# Designing a minibinder against a FeoA-like domain

The starting design is an 83-residue minibinder against a FeoA-like domain protein from Hyphomicrobiaceae. Every structure and binding effect described here is computed, and none is measured.

Target: MSAGGLPLAMAGTDERVKVVAVSGDQNDQRRLFDLGIVVGKELTVTQRQTDGRMVVALGDLRLALGVGVTRKILVVPVSDVETR

Starting design: SLMERGEEVRQKLMDLLEKENGFRFVIVPGEDEPKNPREGLISFIEMLLNEVDKAVASGKVKFSEEAREAYEELKKLFEELKQ

Structure prediction before any mutation:
């Protein structure tokens, strides 16, 4: 059974997403954890490059993510306001 | 050298923006990093300048004199690096 979510690489510019899983080796997970990319965290995509690099926003933090990294972060779209 | 100066000014701008505005920009390298260090630096600077431009335009970042000088120097170095 696969977890839900899509690779962050598939998210569009200005899209808000929520992290549902982080794959990759322990070093990747540790680096992303230290930067606040953890399950449940909401991110906004602020740049997409044609080669697959992306910039995401976490508050005042901007992360420039390399190509392989954007595939290791699994997200779901956030329509975000709970109801209404 | 031009590359050393570019990296130095890039880091200075990033440090100033964090100190003065709480704005952080961090690279998380992937598997397919550019092979050419010059191309890598150019790409990083371009992404940084784009995010800084957006942050200034939205009011999230306000330049001090020192940060503005670093920003202008970095733009000049960016153009030189691309040649």
């Amino acid at each position: 059974m696969s977890a839900g979510g899509l690779p962050l690489a598939m998210a569009g510019t200005d899209e808000r997403v929520k992290v549902v899983a982080v794959s990759g080796d322990q070093n990747d997970q540790r680096r992303l954890f230290d930067l606040g990319i953890v399950v449940g965290k909401e991110l906004t995509v602020t740049q997409r490059q044609t080669d697959g690099r992306m910039v995401v926003a976490l508050g005042d933090l901007r992360l420039a993510l390399g190509v392989g990294v954007t595939r290791k972060i699994l997200v779901v779209p956030v329509s975000d306001v709970e109801t209404r | 050298s031009l590359m050393e100066r570019g990296e130095e000014v890039r880091q200075k701008l990033m440090d100033l923006l964090e100190k003065e505005n709480g704005f952080r920009f961090v690279i998380v390298p992937g598997e397919d990093e550019p092979k050419n260090p010059r191309e890598g630096l150019i790409s990083f600077i371009e992404m940084l300048l784009n995010e800084v431009d957006k942050a200034v335009a939205s009011g999230k970042v306000k330049f001090s004199e020192e940060a503005r000088e670093a920003y202008e120097e970095l733009k000049k170095l960016f153009e030189e690096l691309k040649q």

The binder's first strand pairs with the target backbone from Asp60 to Gly66, while its second helix lies across the target's Gln47, Arg53 and Val55. Each design makes one edit to the parent sequence, meaning the best one so far, and is compared with it.

## The paired strand

Q: The binder's Val28 touches the target's Leu65 and Val69. What does Val28→Ile do?

A: The edit is predicted to be tolerated, with no clear gain, and is not kept. Isoleucine preserves the strand pairing and also reaches the target's Leu35, so there seems to be room for its extra carbon.

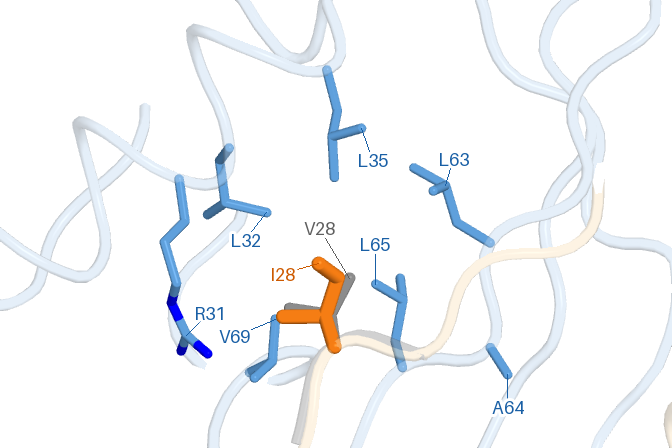
Val28→Ile near the target's Leu35, Leu65 and Val69, with the old side chain gray, the new one orange and target residues blue. Dashes in these pictures mark polar contacts in a single prediction; the text goes by what most predictions agree on, which may be fewer bonds.

Q: What about Val26→Pro, where the binder's valine rests on the target's Leu35, Leu61 and Leu63 and pairs with Arg62 and Ala64?

A: This is predicted to be damaging. The Leu35 contact and the backbone hydrogen bond to Arg62 disappear. Proline has no amide hydrogen to donate, which probably breaks the pairing.

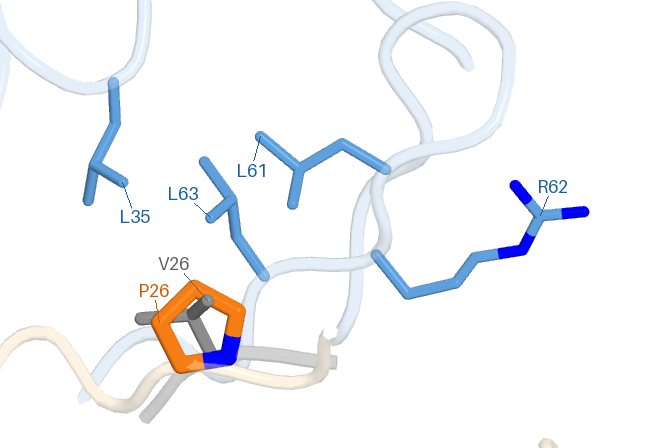
Val26→Pro with the target's Leu35, Leu61, Arg62 and Leu63.

## The helix face

Q: The binder's Met47 lies against the target's Arg53, Val55 and Ala64. How does Met47→Phe fare?

A: It is predicted to be advantageous, and Phe47 joins the parent sequence. The ring leaves Ala64 but covers the target's Gln47, Gln49, Arg53, Met54 and Val55. A flat, rigid side chain likely fits this surface better than a flexible one.

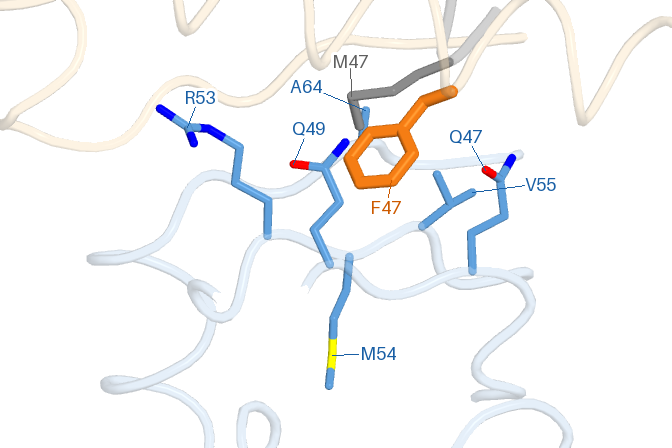
Met47→Phe among the target's Gln47, Gln49, Arg53, Met54 and Val55.

Q: With the binder's Phe47 covering that patch, what follows from Phe47→Tyr?

A: The added hydroxyl is predicted to be severely damaging. Tyrosine hydrogen-bonds to the target's Arg53 and touches Ala64, but no longer packs against Gln47 or Met54. The longer side chain may be unable to sit as phenylalanine does.

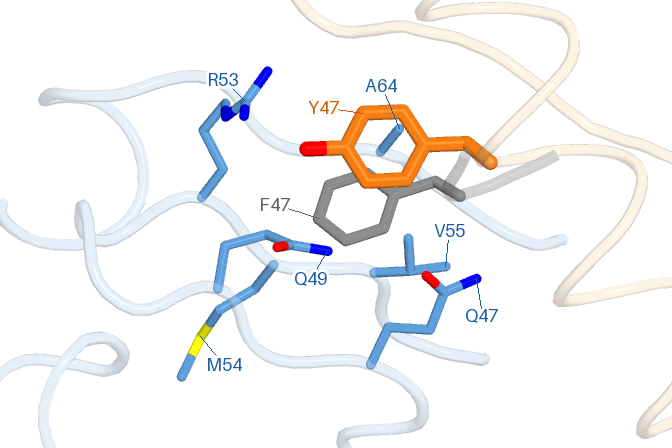
Phe47→Tyr with the target's Gln47, Arg53, Met54 and Ala64.

Q: The binder's Glu51 hydrogen-bonds to the target's Thr46 and Gln47, touches Val55 and forms a salt bridge with Arg62. What does Glu51→Leu bring?

A: The edit is predicted to be highly damaging. Leucine retains only packing and a backbone hydrogen bond with Gln47, and the binder shifts. Losing the carboxylate's polar network is the likely cause.

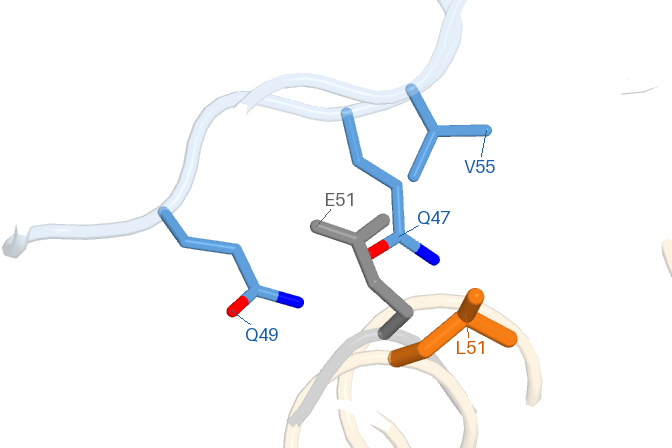
Glu51→Leu near the target's Gln47 and Val55, with the old binder laid onto the new pose.

Q: And Asn50→Asp, where the binder's asparagine rests on and hydrogen-bonds to the target's Gln47?

A: Though similar in shape, aspartate is predicted to be very damaging. It hardly reaches Gln47, suggesting that this spot needs a neutral amide able to donate a hydrogen bond.

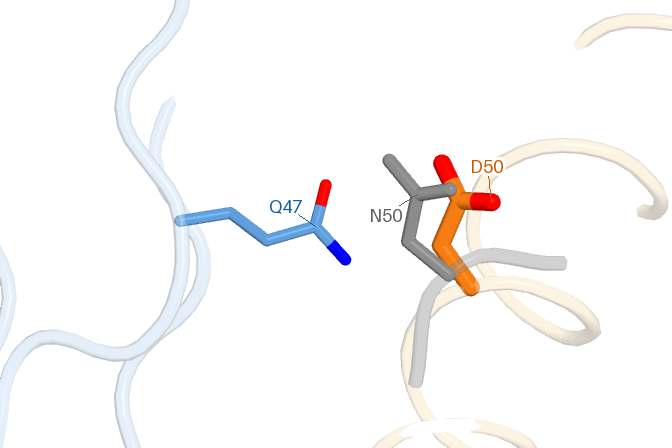
Asn50→Asp beside the target's Gln47.

## Around the target's Arg53

Q: In the binder's loop, Glu33 forms a salt bridge with the target's Arg53. What happens with Glu33→Lys?

A: Reversing the charge is predicted to be damaging. Lysine finds no lasting partner on the target, presumably because it cannot pair with the positive arginine.

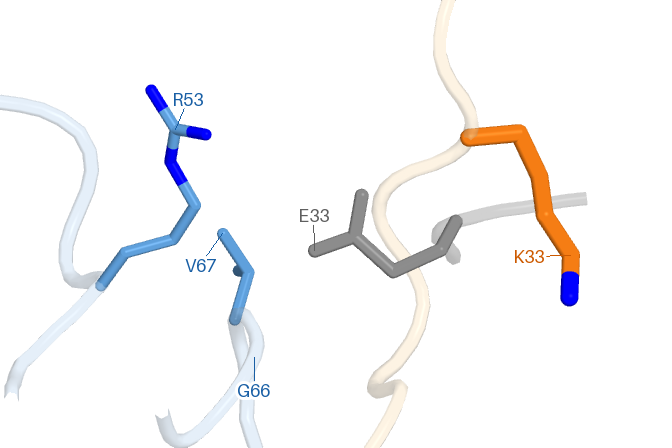
Glu33→Lys near the target's Arg53, Gly66 and Val67.

Q: The binder's Ser43 hydrogen-bonds to the target's Gln49. How does Ser43→Gln compare?

A: Glutamine is predicted to be damaging. It bonds to the target's Arg53 instead, and the binder's Glu33 loses its salt bridge to that arginine. The longer side chain may crowd the site.

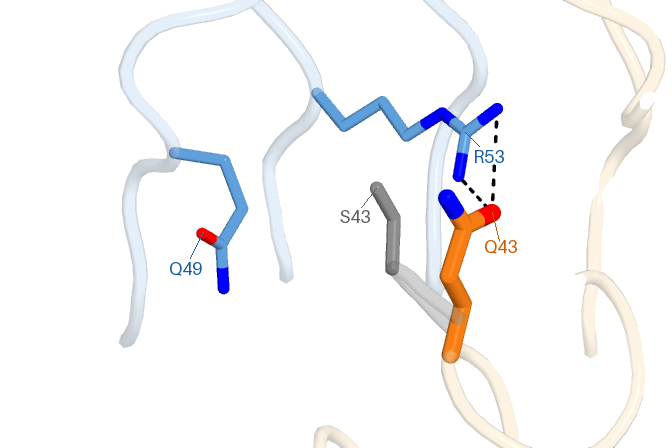
Ser43→Gln with the target's Gln49 and Arg53.

## Across strand and helix

Q: The binder's Arg24 leans on the target's Leu61 and pairs with the Arg62 backbone. What is the effect of Arg24→Phe?

A: It is predicted to be strongly damaging. Phenylalanine keeps both contacts and adds a backbone bond to the target's Asp60, so the local contacts do not explain the result. Farther away, the binder's Glu33 loses its salt bridge.

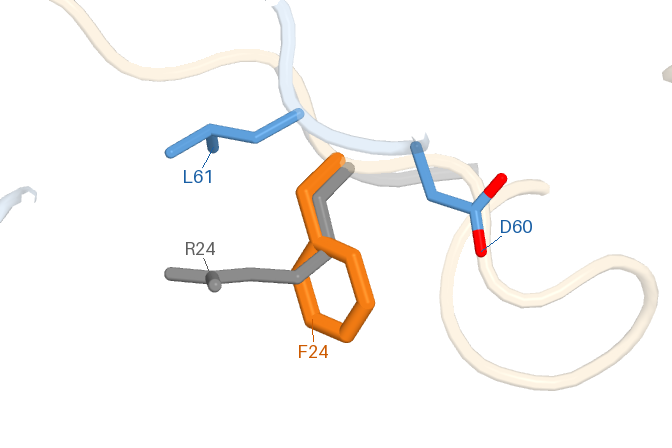
Arg24→Phe beside the target's Asp60 and Leu61.

Q: What does Glu51→Ala do, where the binder's glutamate links the target's Thr46, Gln47, Val55 and Arg62?

A: This too is predicted to be severely damaging. Only a backbone hydrogen bond to Gln47 survives. Since small and bulky nonpolar replacements both fare poorly, the missing carboxylate is a likelier cause than size.

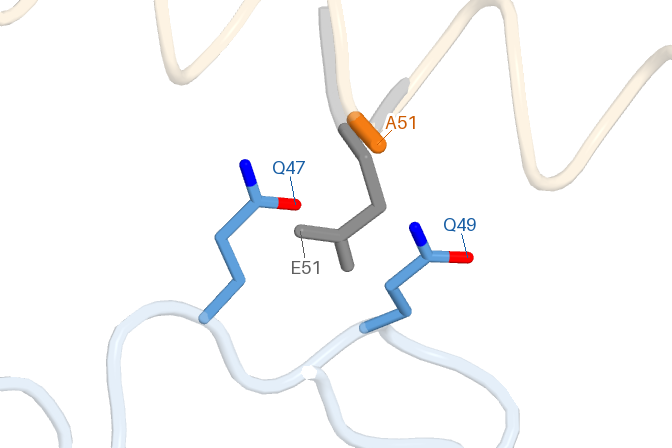
Glu51→Ala near the target's Gln47 and Gln49, with the old binder laid onto the new pose.

Q: The binder's Phe44 sits against the target's Ala64. How does Phe44→Asp turn out?

A: The swap is predicted to be tolerated, and the parent sequence stays unchanged. Aspartate gives up that packing but forms a salt bridge with the target's Arg53, which may offset the loss.

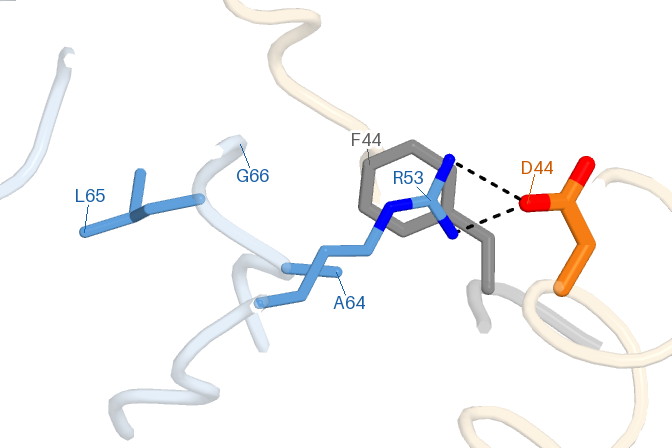
Phe44→Asp with the target's Arg53, Ala64 and Leu65.

Q: What of Ile27→Glu, at a binder position that only grazes the target's Ala64?

A: The edit is predicted to be damaging. Glutamate makes just as little contact, so direct interactions offer no explanation. Isoleucine favors strand geometry and may help position its neighbors, as the binder's Val28 now loses the target's Val69.

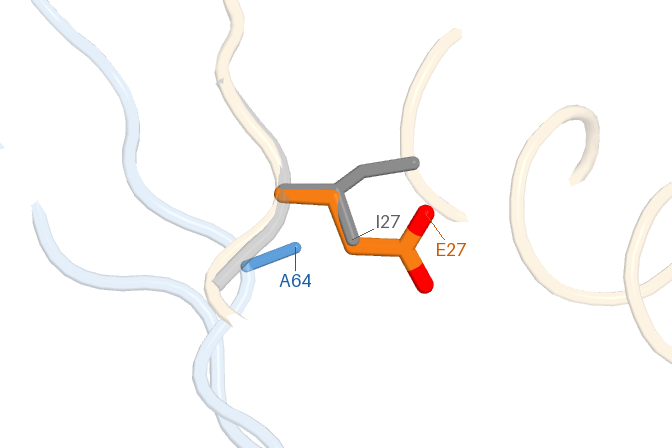
Ile27→Glu near the target's Ala64.

Q: The binder's Phe47 spans the target's Gln47, Gln49, Arg53, Met54 and Val55. What comes of Phe47→Trp?

A: Tryptophan is predicted to be highly damaging. Like tyrosine, it reaches the target's Ala64 while losing the packing against Gln47 and Met54. Both larger rings seem to fit the patch poorly.

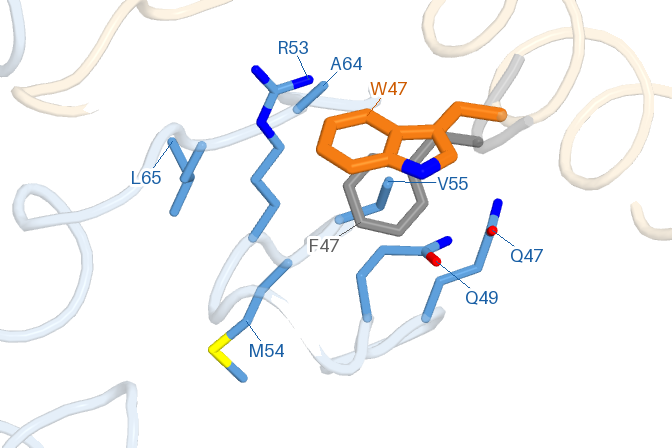
Phe47→Trp among the target's Gln47, Arg53, Met54, Val55 and Ala64.

Q: How does Arg24→Leu fare, where the binder's arginine meets the target's Leu61 and Arg62?

A: It is predicted to be severely damaging, and the modelled binder has no reliable placement, so new contacts cannot be assigned. Both hydrophobic replacements remove a positive charge near the target's Asp60, which could matter, although no salt bridge appears there with arginine.

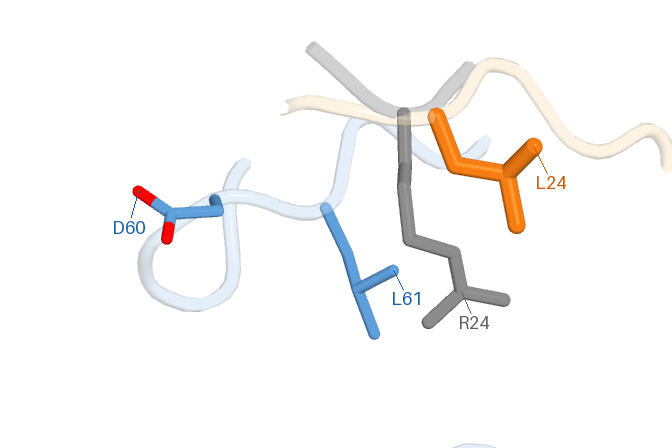
Arg24→Leu near the target's Asp60 and Leu61.

Q: What does Phe44→Thr do to the binder ring that rests on the target's Ala64?

A: This edit is predicted to be damaging. Threonine loses the packing and merely brushes the target's Arg53. Unlike aspartate, it appears to offer nothing in exchange.

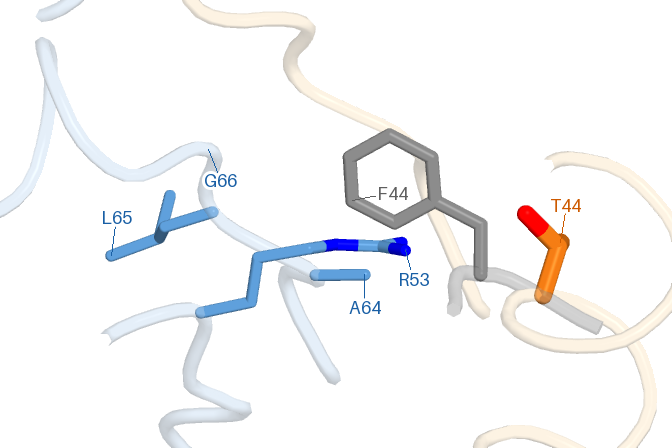
Phe44→Thr with the target's Arg53 and Ala64.

Q: The binder's Val28 still touches the target's Leu65 and Val69. What does Val28→Ile do with Phe47 present?

A: Here it is predicted to be advantageous, and Ile28 enters the parent sequence. Isoleucine keeps the backbone pairing but now nestles against the target's Arg31, Leu32 and Leu63, while the backbone of the binder's Ile27 bonds to Arg31. Phe47 may subtly alter how the strand sits, letting the extra carbon contribute.

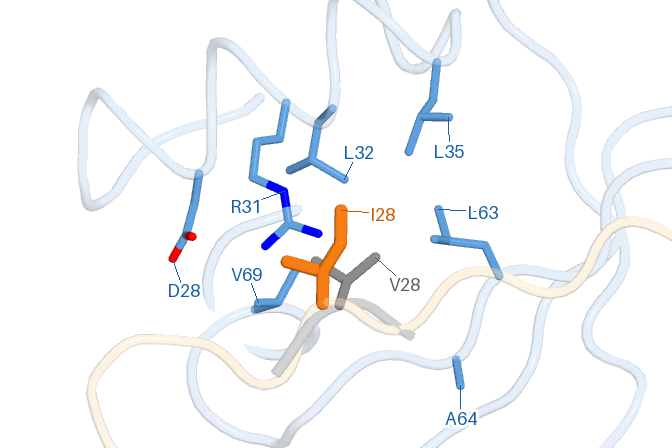
Val28→Ile with the target's Arg31, Leu32, Leu63 and Val69.

Q: The binder's Phe23 has no persistent target contact in this parent sequence. What follows from Phe23→Arg?

A: Arginine is predicted to be very damaging. It places a positive charge beside the target's Arg62, and repulsion is a plausible cause. The binder's Phe25 and Phe44 also lose the target's Ala64.

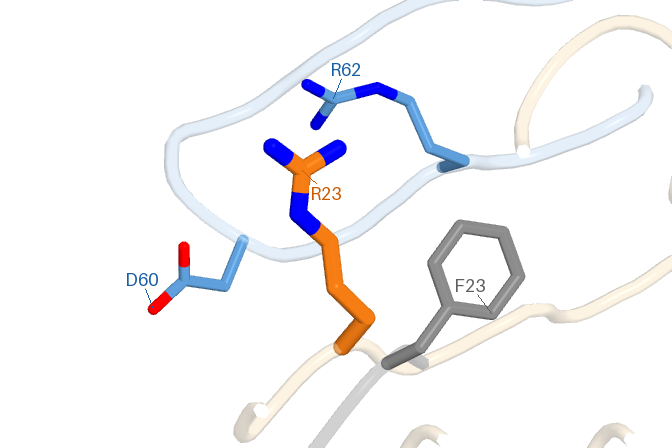
Phe23→Arg near the target's Asp60 and Arg62.

Q: The binder's Ser43 now hydrogen-bonds to the target's Gln49 and Arg53 and rests on the latter. What about Ser43→Ala?

A: Removing the hydroxyl is predicted to be tolerated, though the edit is not carried forward. Alanine keeps only the Arg53 packing. Together with the glutamine result, this suggests that small size matters more here than hydrogen bonding.

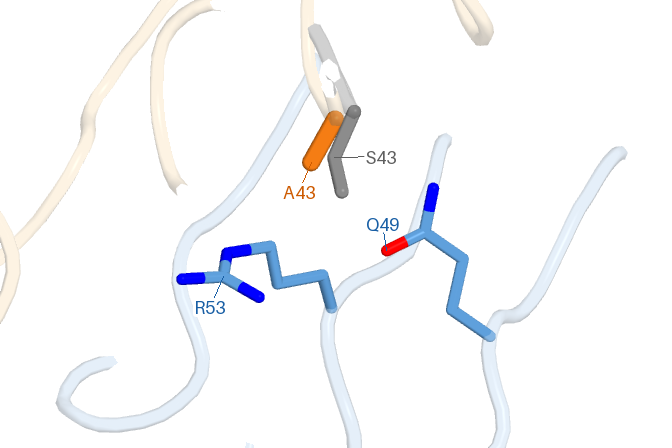
Ser43→Ala beside the target's Gln49 and Arg53.

Q: The binder's Ile28 contacts the target's Arg31, Leu32 and Leu63. How does Ile28→Asn compare?

A: The edit is predicted to be strongly damaging. Backbone bonds to the target's Ala64 and Gly66 remain, but the side-chain packing vanishes. A polar amide probably suits this largely hydrophobic spot less than valine or isoleucine does.

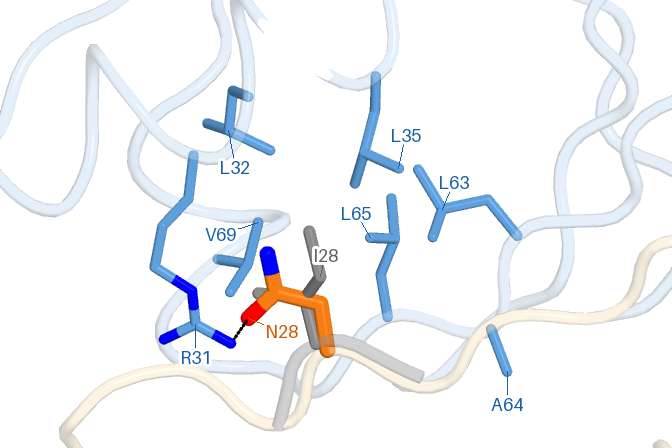
Ile28→Asn near the target's Arg31, Leu32, Leu63 and Ala64.

## The whole interface

The best design overall carries Val28→Ile/Met47→Phe. It is predicted to be highly advantageous relative to the start, with a confidently modelled interface.

Final design: SLMERGEEVRQKLMDLLEKENGFRFVIIPGEDEPKNPREGLISFIEFLLNEVDKAVASGKVKFSEEAREAYEELKKLFEELKQ

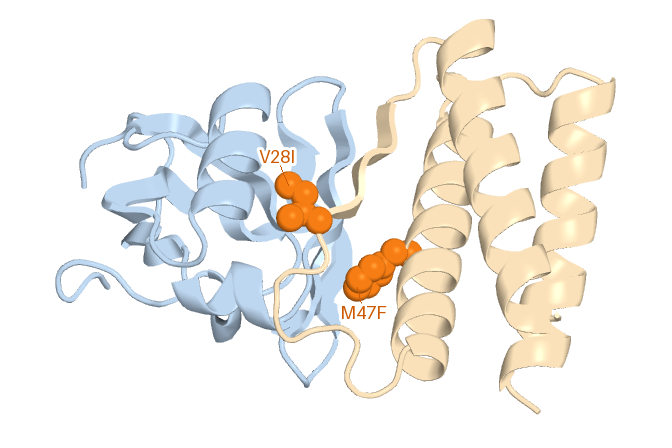
The final complex, with the target pale blue, the binder pale orange and the Val28→Ile/Met47→Phe side chains as orange spheres.

The predictions favor an unbroken binder strand paired with the target from Arg62 to Gly66, with branched hydrophobic side chains at binder positions 26 and 28 facing the target's leucines. They also favor keeping the binder's Arg24 and Ile27, for less clear reasons.

On the binder's helix, they favor phenylalanine at 47, a neutral amide at 50 for the target's Gln47, and glutamate at 51 for its Thr46, Gln47 and Arg62. Binder position 43 does best small, 44 accepts either a packing ring or an acid, and loop position 33 suits an acid facing the target's Arg53.

They disfavor proline at binder position 26, a polar side chain at 28, larger rings at 47, nonpolar replacements at 24 or 51, and new positive charges near the target's Arg53 or Arg62.